Researcher: The target is a bacterial dinitrogenase iron-molybdenum cofactor biosynthesis domain-containing protein.

Target sequence: MNKSPTSLISHISWGRMEVTNNGETYQFKDCKVWPGGAKEWDWRLTGTRHQPGIQPADIEEILAQGIEFIVLSRGMQLMLQTCPETEELLRQSGIEYYIGHTKLAVDLFNSLMKQGKKVGGIFHSTC

Starting minibinder: DDDELDELIEEIMELIKKEPGDEEEFYDFLDEIDDKFDDDDFDNKEEFLEFFQEKFEEFVRRN

Computed backbone of the complex, before any changes:
Amino acid sequence: MNKSPTSLISHISWGRMEVTNNGETYQFKDCKVWPGGAKEWDWRLTGTRHQPGIQPADIEEILAQGIEFIVLSRGMQLMLQTCPETEELLRQSGIEYYIGHTKLAVDLFNSLMKQGKKVGGIFHSTC
Amino acid sequence: DDDELDELIEEIMELIKKEPGDEEEFYDFLDEIDDKFDDDDFDNKEEFLEFFQEKFEEFVRRN
Repeated sequence: MNKSPTSLISHISWGRMEVTNNGETYQFKDCKVWPGGAKEWDWRLTGTRHQPGIQPADIEEILAQGIEFIVLSRGMQLMLQTCPETEELLRQSGIEYYIGHTKLAVDLFNSLMKQGKKVGGIFHSTC
Repeated sequence: DDDELDELIEEIMELIKKEPGDEEEFYDFLDEIDDKFDDDDFDNKEEFLEFFQEKFEEFVRRN
């Protein structure tokens, strides 16, 4: 039986996330995650700030993985917003999405990944 | 130990959210805290906490 690539968030605490895929664990403060992949999310590359929040450019790489569901975290204190342009992009793409507290986003991401869904996520582990 | 530090940071952040002051200054403060955290190693939370407490006291004084 062929195994689809997976990624699981194996740890979440303030300022630290761990993503495990293929038996290897990677540590991040902010990250982008998709089936079988993870990378650092560097806010300086796109100029992202808590307000107005996650930009279309922040999620394009994740969407390019052909996902059917994306989670967008709001931080541990719900301070990270999502730009209206980003939500519009998601609506136009027809991809299902969740925006909420980072721990809830982690729980949903892991649950969908374990169900075999093609889920992506963009995570902010601080405020 | 990680859990204790996490809880302290969350408590401080919740206090700040209750009386944020000027919205633009509040978001500038949050961005500054995140930038400082990015500049430090993940394993050096004690140094970050000292910085955070100092900035928190300044923020409270202003607001």

Modeller: All structures and binding effects here are computed predictions, not measurements.

Researcher: Met13→Ile/Phe48→Tyr in the binder would impair recognition of the target. True?

Modeller: Not true; predicted recognition improves, and this mutant becomes the reference. Ile13 keeps methionine's contacts with target Gln77 and Cys127, while Tyr48 only grazes target Trp14. Binder Glu10 now meets Trp14 and hydrogen-bonds to Gln77. Neither mutation can take the credit alone.

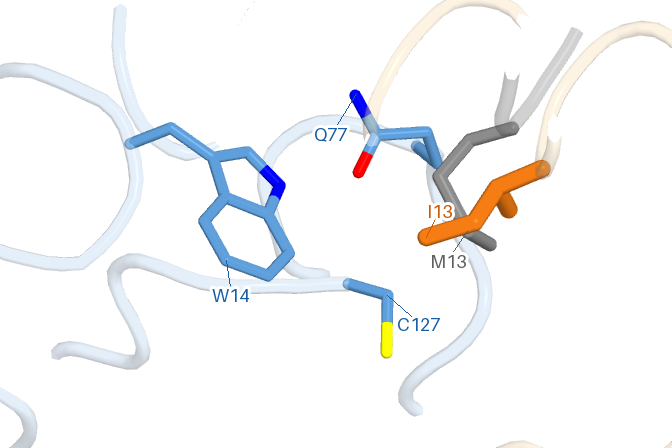
Met13→Ile near target Trp14, Gln77 and Cys127, with the old side chain gray, the new one orange and target residues blue. The close-ups each come from a single predicted structure, whose polar contacts are dashed; some don't hold up in repeat predictions, and the text doesn't count them.

Researcher: Is binding impaired by Asp6→Gln/Glu10→Lys?

Modeller: Yes, predicted binding is impaired, so the reference stands. Gln6 still touches target Trp14, but Lys10 loses glutamate's contact with that ring and its hydrogen bond to target Gln77. Binder Lys17 also lets go of the Gln77 backbone, suggesting a looser first helix.

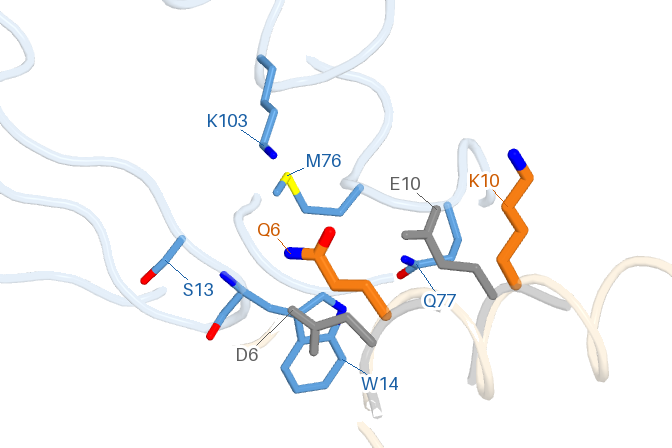
Asp6→Gln/Glu10→Lys near target Trp14, Gln77 and Lys103, with the old binder laid onto the new pose.

Researcher: Consider Glu10→Asp/Asp35→Phe. Does it raise, lower or preserve binding?

Modeller: It lowers predicted binding sharply, and both mutations are dropped. No reliable complex emerges, so the new contacts are unknown. Aspartate may be too short to reach target Gln77, or phenylalanine may be unwelcome at a position that only skimmed target Arg44.

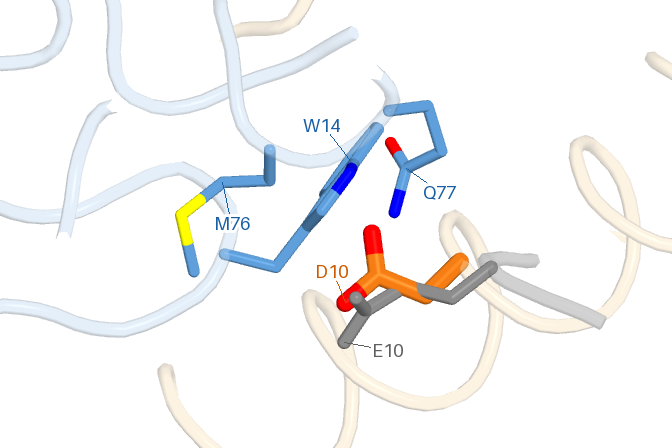
Glu10→Asp laid onto the earlier pose, near target Trp14, Met76 and Gln77.

Researcher: Is binding gained or reduced with Asp2→Glu/Phe26→Val/Ile33→Val?

Modeller: Gained, by prediction, and this is the new reference. The longer Glu2 forms a salt bridge with target Arg16, and binder Lys45 picks up a hydrogen bond to the backbone of target Trp14. Val26 gives up phenylalanine's contact with target Met79, which appears dispensable. Position 33 has no lasting target contact either way.

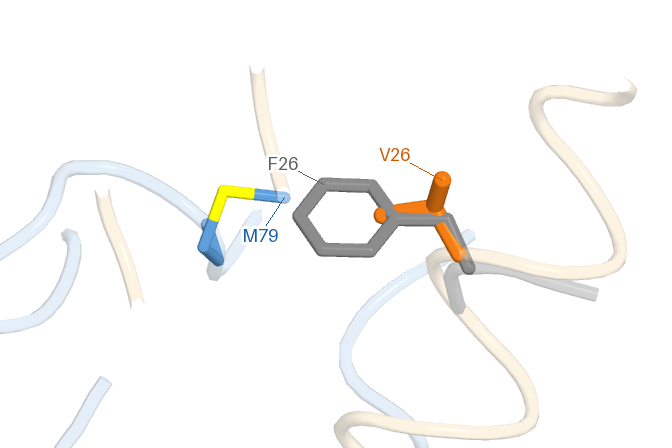
Phe26→Val beside target Met79.

Researcher: Asp6→Gln/Lys17→Arg/Tyr48→Phe would impair recognition. True?

Modeller: True, predicted recognition is badly impaired, and the reference stays. Arg17 keeps the hydrogen bond to the backbone of target Gln77 but loses lysine's contact with target Met79. Gln6 stays against target Trp14, whereas Phe48 leaves it, and binder Glu10 detaches from both Trp14 and Gln77. The blame can't be divided here.

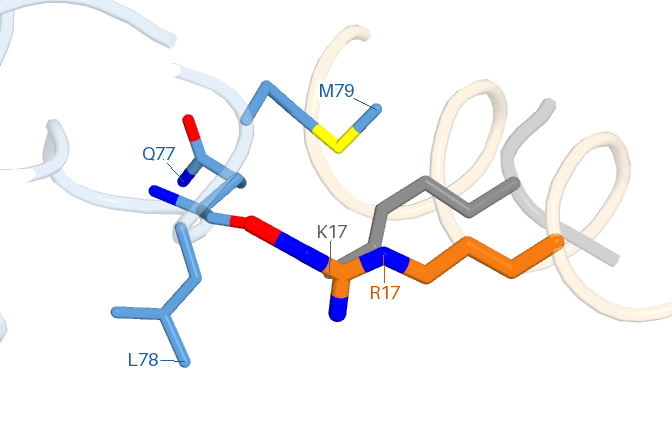
Lys17→Arg near target Gln77, Leu78 and Met79.

Researcher: Is binding impaired by Tyr27→Phe/Tyr48→Phe?

Modeller: Not at all; it's predicted to be enhanced, and both mutations enter the reference. Phe27 loses tyrosine's hydrogen bond to target Gln81 but still rests against target His50, Gln51 and Met79, so the hydroxyl seems unnecessary. Phe48 holds its contact with target Trp14 this time, and binder Asp6 gains a hydrogen bond to that residue's backbone.

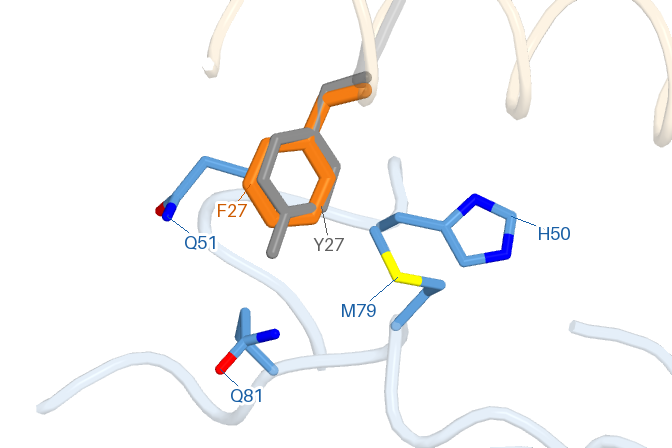
Tyr27→Phe among target His50, Gln51, Met79 and Gln81.

Researcher: Consider Ile16→Ala/Asp34→Glu/Lys45→Ala. What happens to binding?

Modeller: Predicted binding falls steeply, so none is kept. Glu34 trades a salt bridge with target Lys29 for extra hydrogen bonds to target His50, His124 and Cys127. Ala45 can't bond to the backbone of target Trp14, and binder Asp6 loses its bond there too. Position 16 makes no lasting target contact, though alanine might weaken the binder's fold.

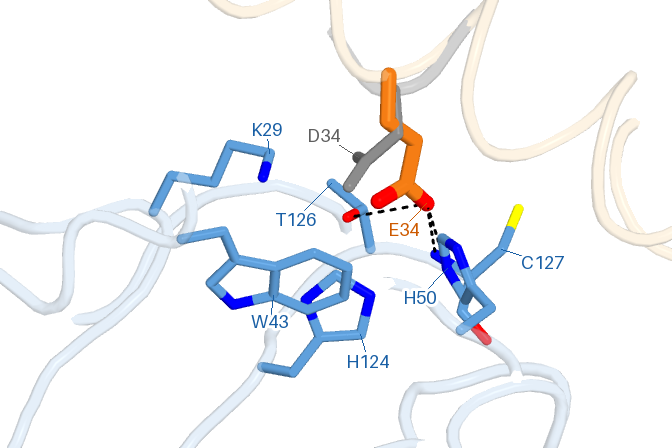
Asp34→Glu near target Lys29, His50, His124, Thr126 and Cys127.

Researcher: Is binding gained or reduced with Phe37→Ala?

Modeller: Greatly reduced in the prediction; Phe37 stays. Its ring lies against target Trp14, Gly15, Lys29 and Thr126, whereas alanine reaches only Lys29, probably leaving a hollow. A new salt bridge from binder Asp38 to Lys29 doesn't compensate.

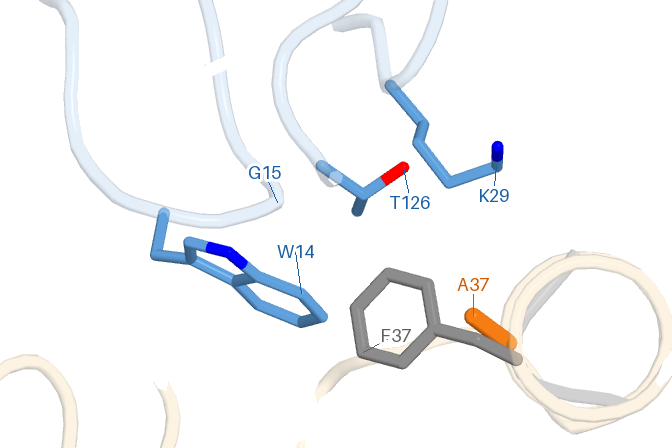
Phe37→Ala among target Trp14, Gly15, Lys29 and Thr126.

Researcher: Lys45→Ala alone would impair recognition. True?

Modeller: True, the predicted loss is large, and lysine is retained. Its hydrogen bond to the backbone of target Trp14 disappears, and binder Asp6, Glu10 and Ile13 all lose their packing against that residue. This third-helix lysine may help seat the first helix against the target's loop.

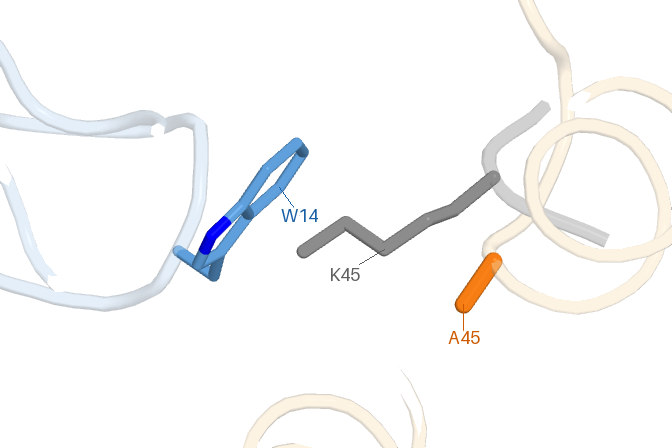
Lys45→Ala beside target Trp14.

Researcher: Is binding impaired by Asp40→Lys/Lys45→Ala?

Modeller: Yes, severely in the model, leaving the reference unchanged. Position 40, in a binder loop, has no lasting target contact with either charge. Ala45 again forfeits the bond to target Trp14, which could account for the loss by itself.

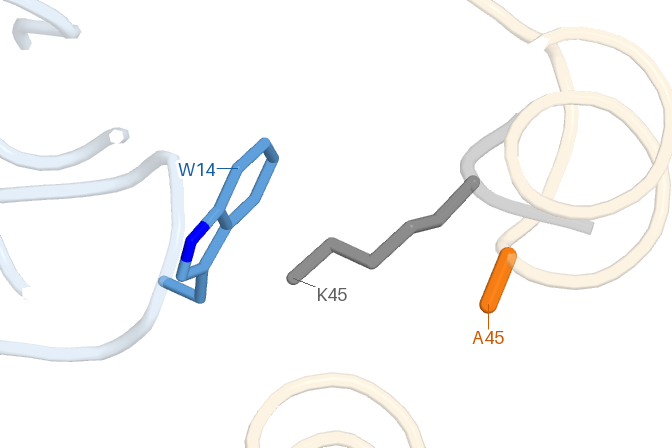
Lys45→Ala from the double mutant, beside target Trp14.

Researcher: Consider Asp6→Gln by itself. Does it raise, lower or preserve binding?

Modeller: It lowers predicted binding substantially, so Asp6 stays. Glutamine touches target Trp14 but lacks aspartate's hydrogen bond to its backbone, and binder Glu10 loses its bond to target Gln77. A short carboxylate probably suits this spot better than a longer, neutral amide.

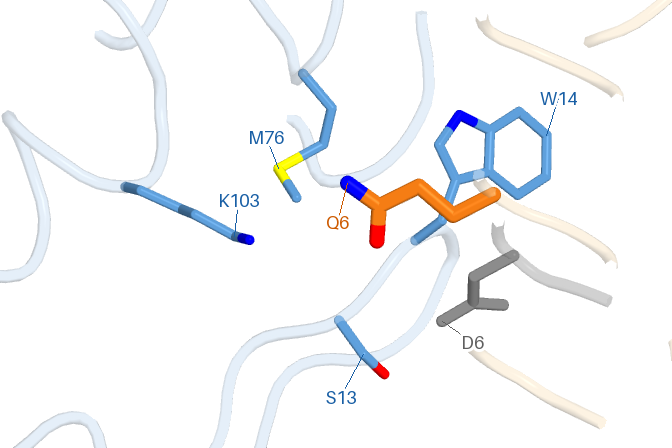
Asp6→Gln near target Ser13, Trp14, Met76 and Lys103.

Researcher: Is binding gained or reduced with Asp6→Gln/Lys45→Ala?

Modeller: Predicted binding is heavily reduced, and the pair is discarded. Both hydrogen bonds to the backbone of target Trp14 vanish. Ala45 makes no lasting contact, and Gln6 merely brushes target Trp14, Met76, Gln77 and Lys103.

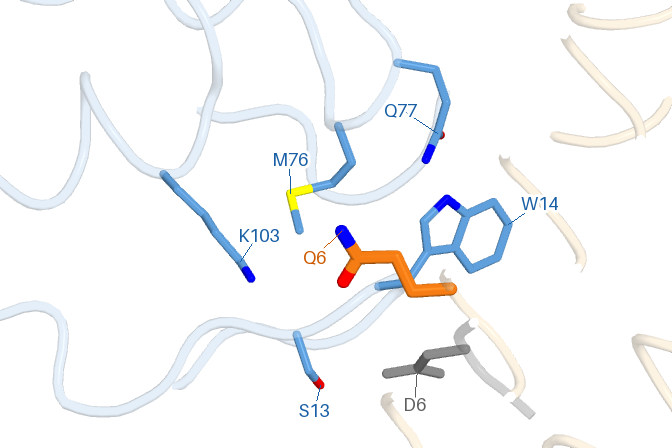
Asp6→Gln from the double mutant, near target Trp14, Met76, Gln77 and Lys103.

Researcher: Glu2→Ala/Asp6→Glu/Asp34→Phe would impair recognition. True?

Modeller: True, predicted recognition is far poorer, and the reference holds. Without a trustworthy pose, I can only infer why. Alanine can't form the salt bridge to target Arg16, Glu6 may overshoot target Trp14, and Phe34 puts a bulky nonpolar ring where aspartate bonded to target Lys29 and Thr126.

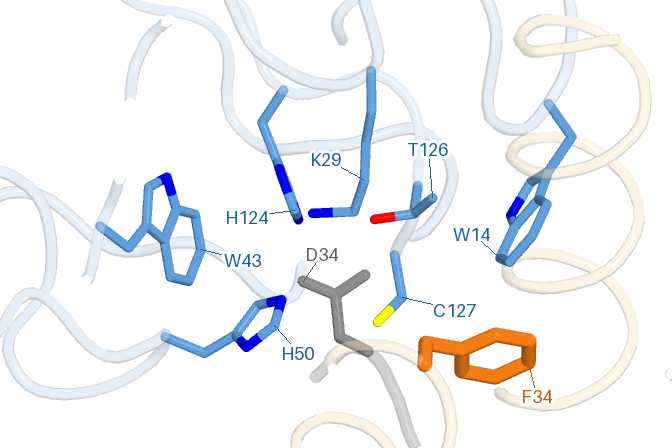
Asp34→Phe laid onto the earlier pose, near target Lys29, His50, His124 and Thr126.

Researcher: Is binding impaired by Glu2→Lys/Glu10→Ile/Phe27→Met?

Modeller: Yes, the predicted impairment is large, and nothing carries forward. Lys2 faces target Arg16 with a like charge, and Ile10 can't hydrogen-bond to target Gln77. Met27 keeps phenylalanine's contacts with target His50, Gln51 and Met79, making the other two likelier causes.

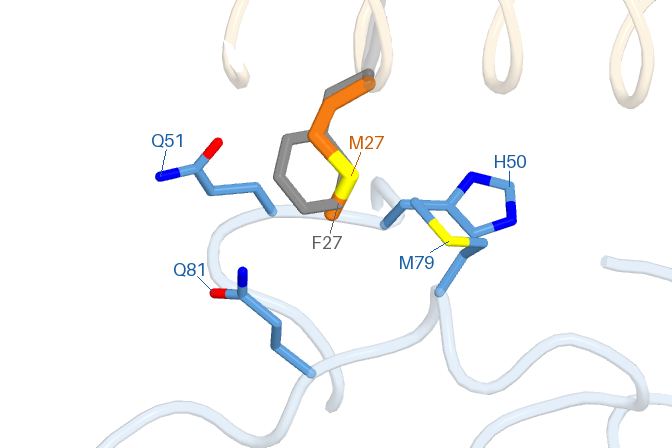
Phe27→Met among target His50, Gln51, Met79 and Gln81.

Researcher: Consider Glu10→Lys alone. What does it do to binding?

Modeller: It lowers predicted binding greatly, so Glu10 remains. Lysine abandons target Trp14 and Gln77 and sits near the similarly positive target Lys103, which probably repels it. New hydrogen bonds from binder Asp34 to target His50 and His124 don't make up for that.

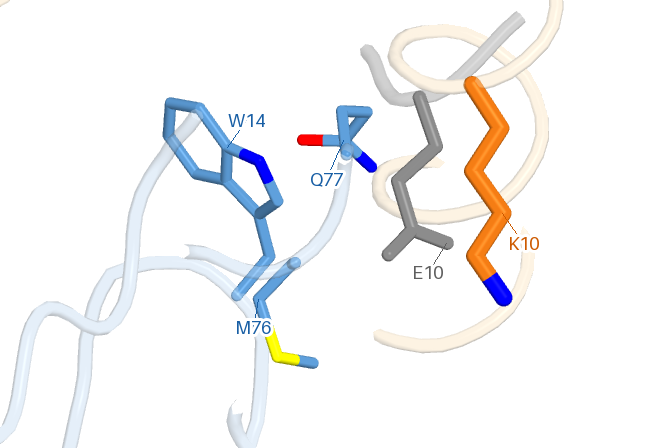
Glu10→Lys near target Trp14, Met76 and Gln77.

Researcher: Is binding gained or reduced with Asp31→Gln?

Modeller: Gained, according to the prediction, and this mutant becomes the reference. Glutamine still lies against target Arg49 and hydrogen-bonds to both the backbone and side chain of target His50. It gives up the salt bridge with Arg49, but binder Asp28 forms one instead. The benefit may come from sharing these jobs between two residues.

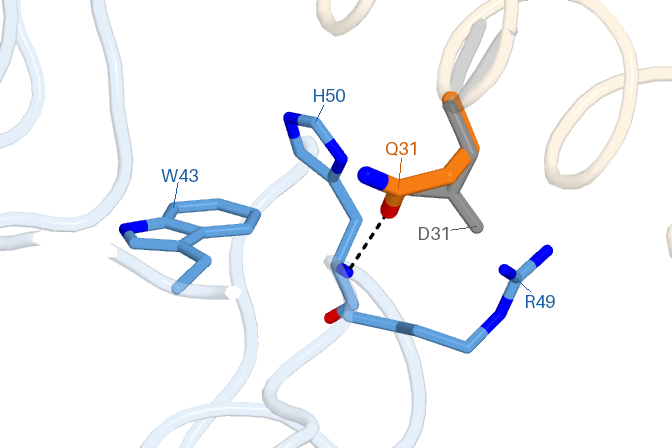
Asp31→Gln near target Trp43, Arg49 and His50.

Researcher: With Gln31 in place, Asp6→Gln would impair recognition. True?

Modeller: True, predicted recognition drops a long way, and Asp6 is kept. Gln6 loses the backbone hydrogen bond and scarcely reaches target Trp14. Binder Glu10 again loses its bond to target Gln77, suggesting that these two acidic positions work together.

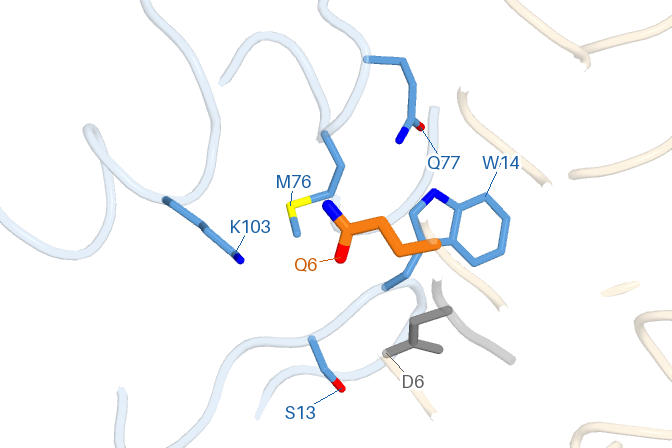
Asp6→Gln in the Gln31 design, near target Ser13, Trp14, Gln77 and Lys103.

Researcher: Is binding impaired by Asp6→Gln/Asp22→Ser/Asp34→Glu?

Modeller: Yes, strongly by prediction, so the reference is unchanged. Glu34 reproduces aspartate's contacts with target Lys29, His50 and Thr126, and loop position 22 stays off the interface. Gln6, which lacks the bond to target Trp14, is the likeliest cause, since it is damaging alone.

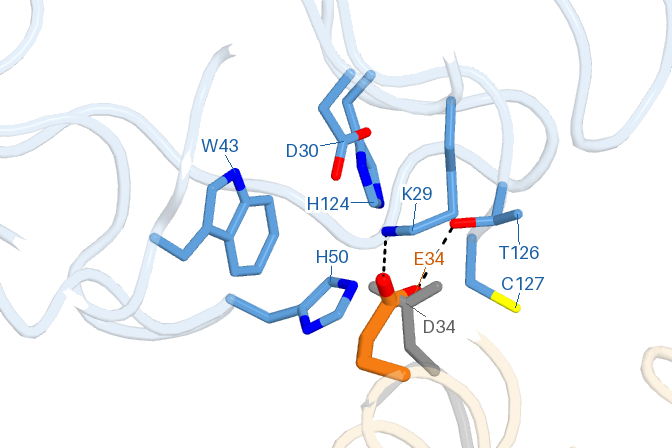
Asp34→Glu near target Lys29, Asp30, His50 and Thr126.

Researcher: Consider Glu10→Lys in this reference. Does it raise, lower or preserve binding?

Modeller: It lowers predicted binding by a wide margin and is set aside. Lysine leaves target Trp14 and only skims target Gln77, without glutamate's hydrogen bond. Binder Ile13 also slips off target Cys127.

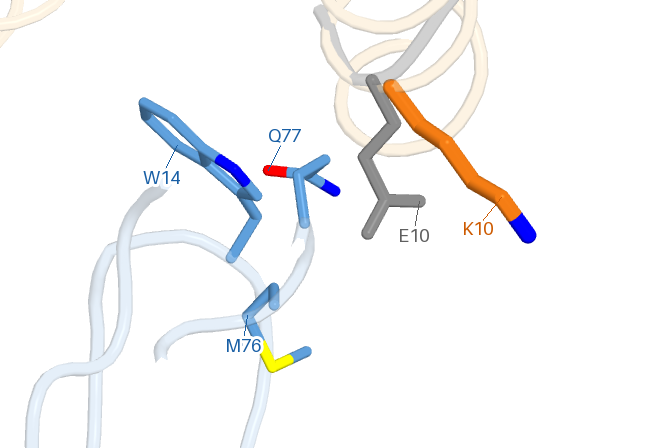
Glu10→Lys in the Gln31 design, near target Trp14, Met76 and Gln77.

Researcher: Which design comes out best overall?

Modeller: The one carrying Asp2→Glu/Met13→Ile/Phe26→Val/Tyr27→Phe/Asp31→Gln/Ile33→Val, with position 48 back to phenylalanine. It is predicted to bind far better than the starting design, with a confidently modelled interface.

Final sequence: DEDELDELIEEIIELIKKEPGDEEEVFDFLQEVDDKFDDDDFDNKEEFLEFFQEKFEEFVRRN

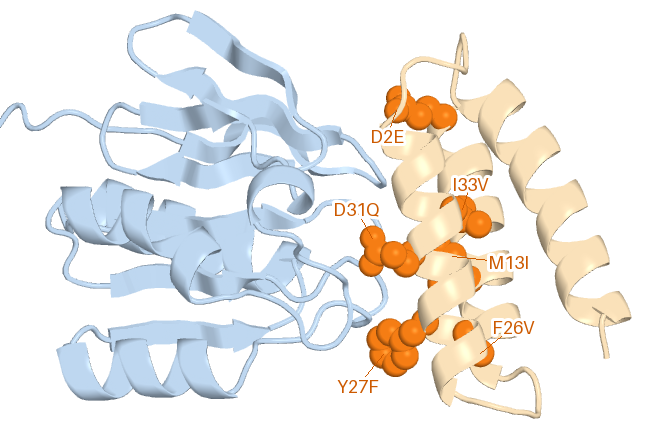
The final complex, with the target pale blue, the binder pale orange and side chains that differ from the start as orange spheres.

Researcher: What does this target want from a binder?

Modeller: The predictions favor surrounding target Trp14 with nonpolar side chains, here binder Ile9, Ile13, Phe48 and the large ring of Phe37, while binder Asp6 and Lys45 hydrogen-bond to its backbone. Target Gln77 takes hydrogen bonds from binder Glu10 and Lys17.

Along the second helix, they favor binder Phe27 and Leu30 against target Met79, a neutral Gln31 bonding to target His50, Asp28 pairing with target Arg49, and Asp34 engaging target Lys29 and Thr126. Of the retained mutations, only Asp31→Gln shows its predicted benefit in isolation.

The clearest things to avoid are glutamine at binder position 6, lysine at 10, and alanine at 37 or 45. Each alone causes a large predicted loss, even when new salt bridges appear elsewhere.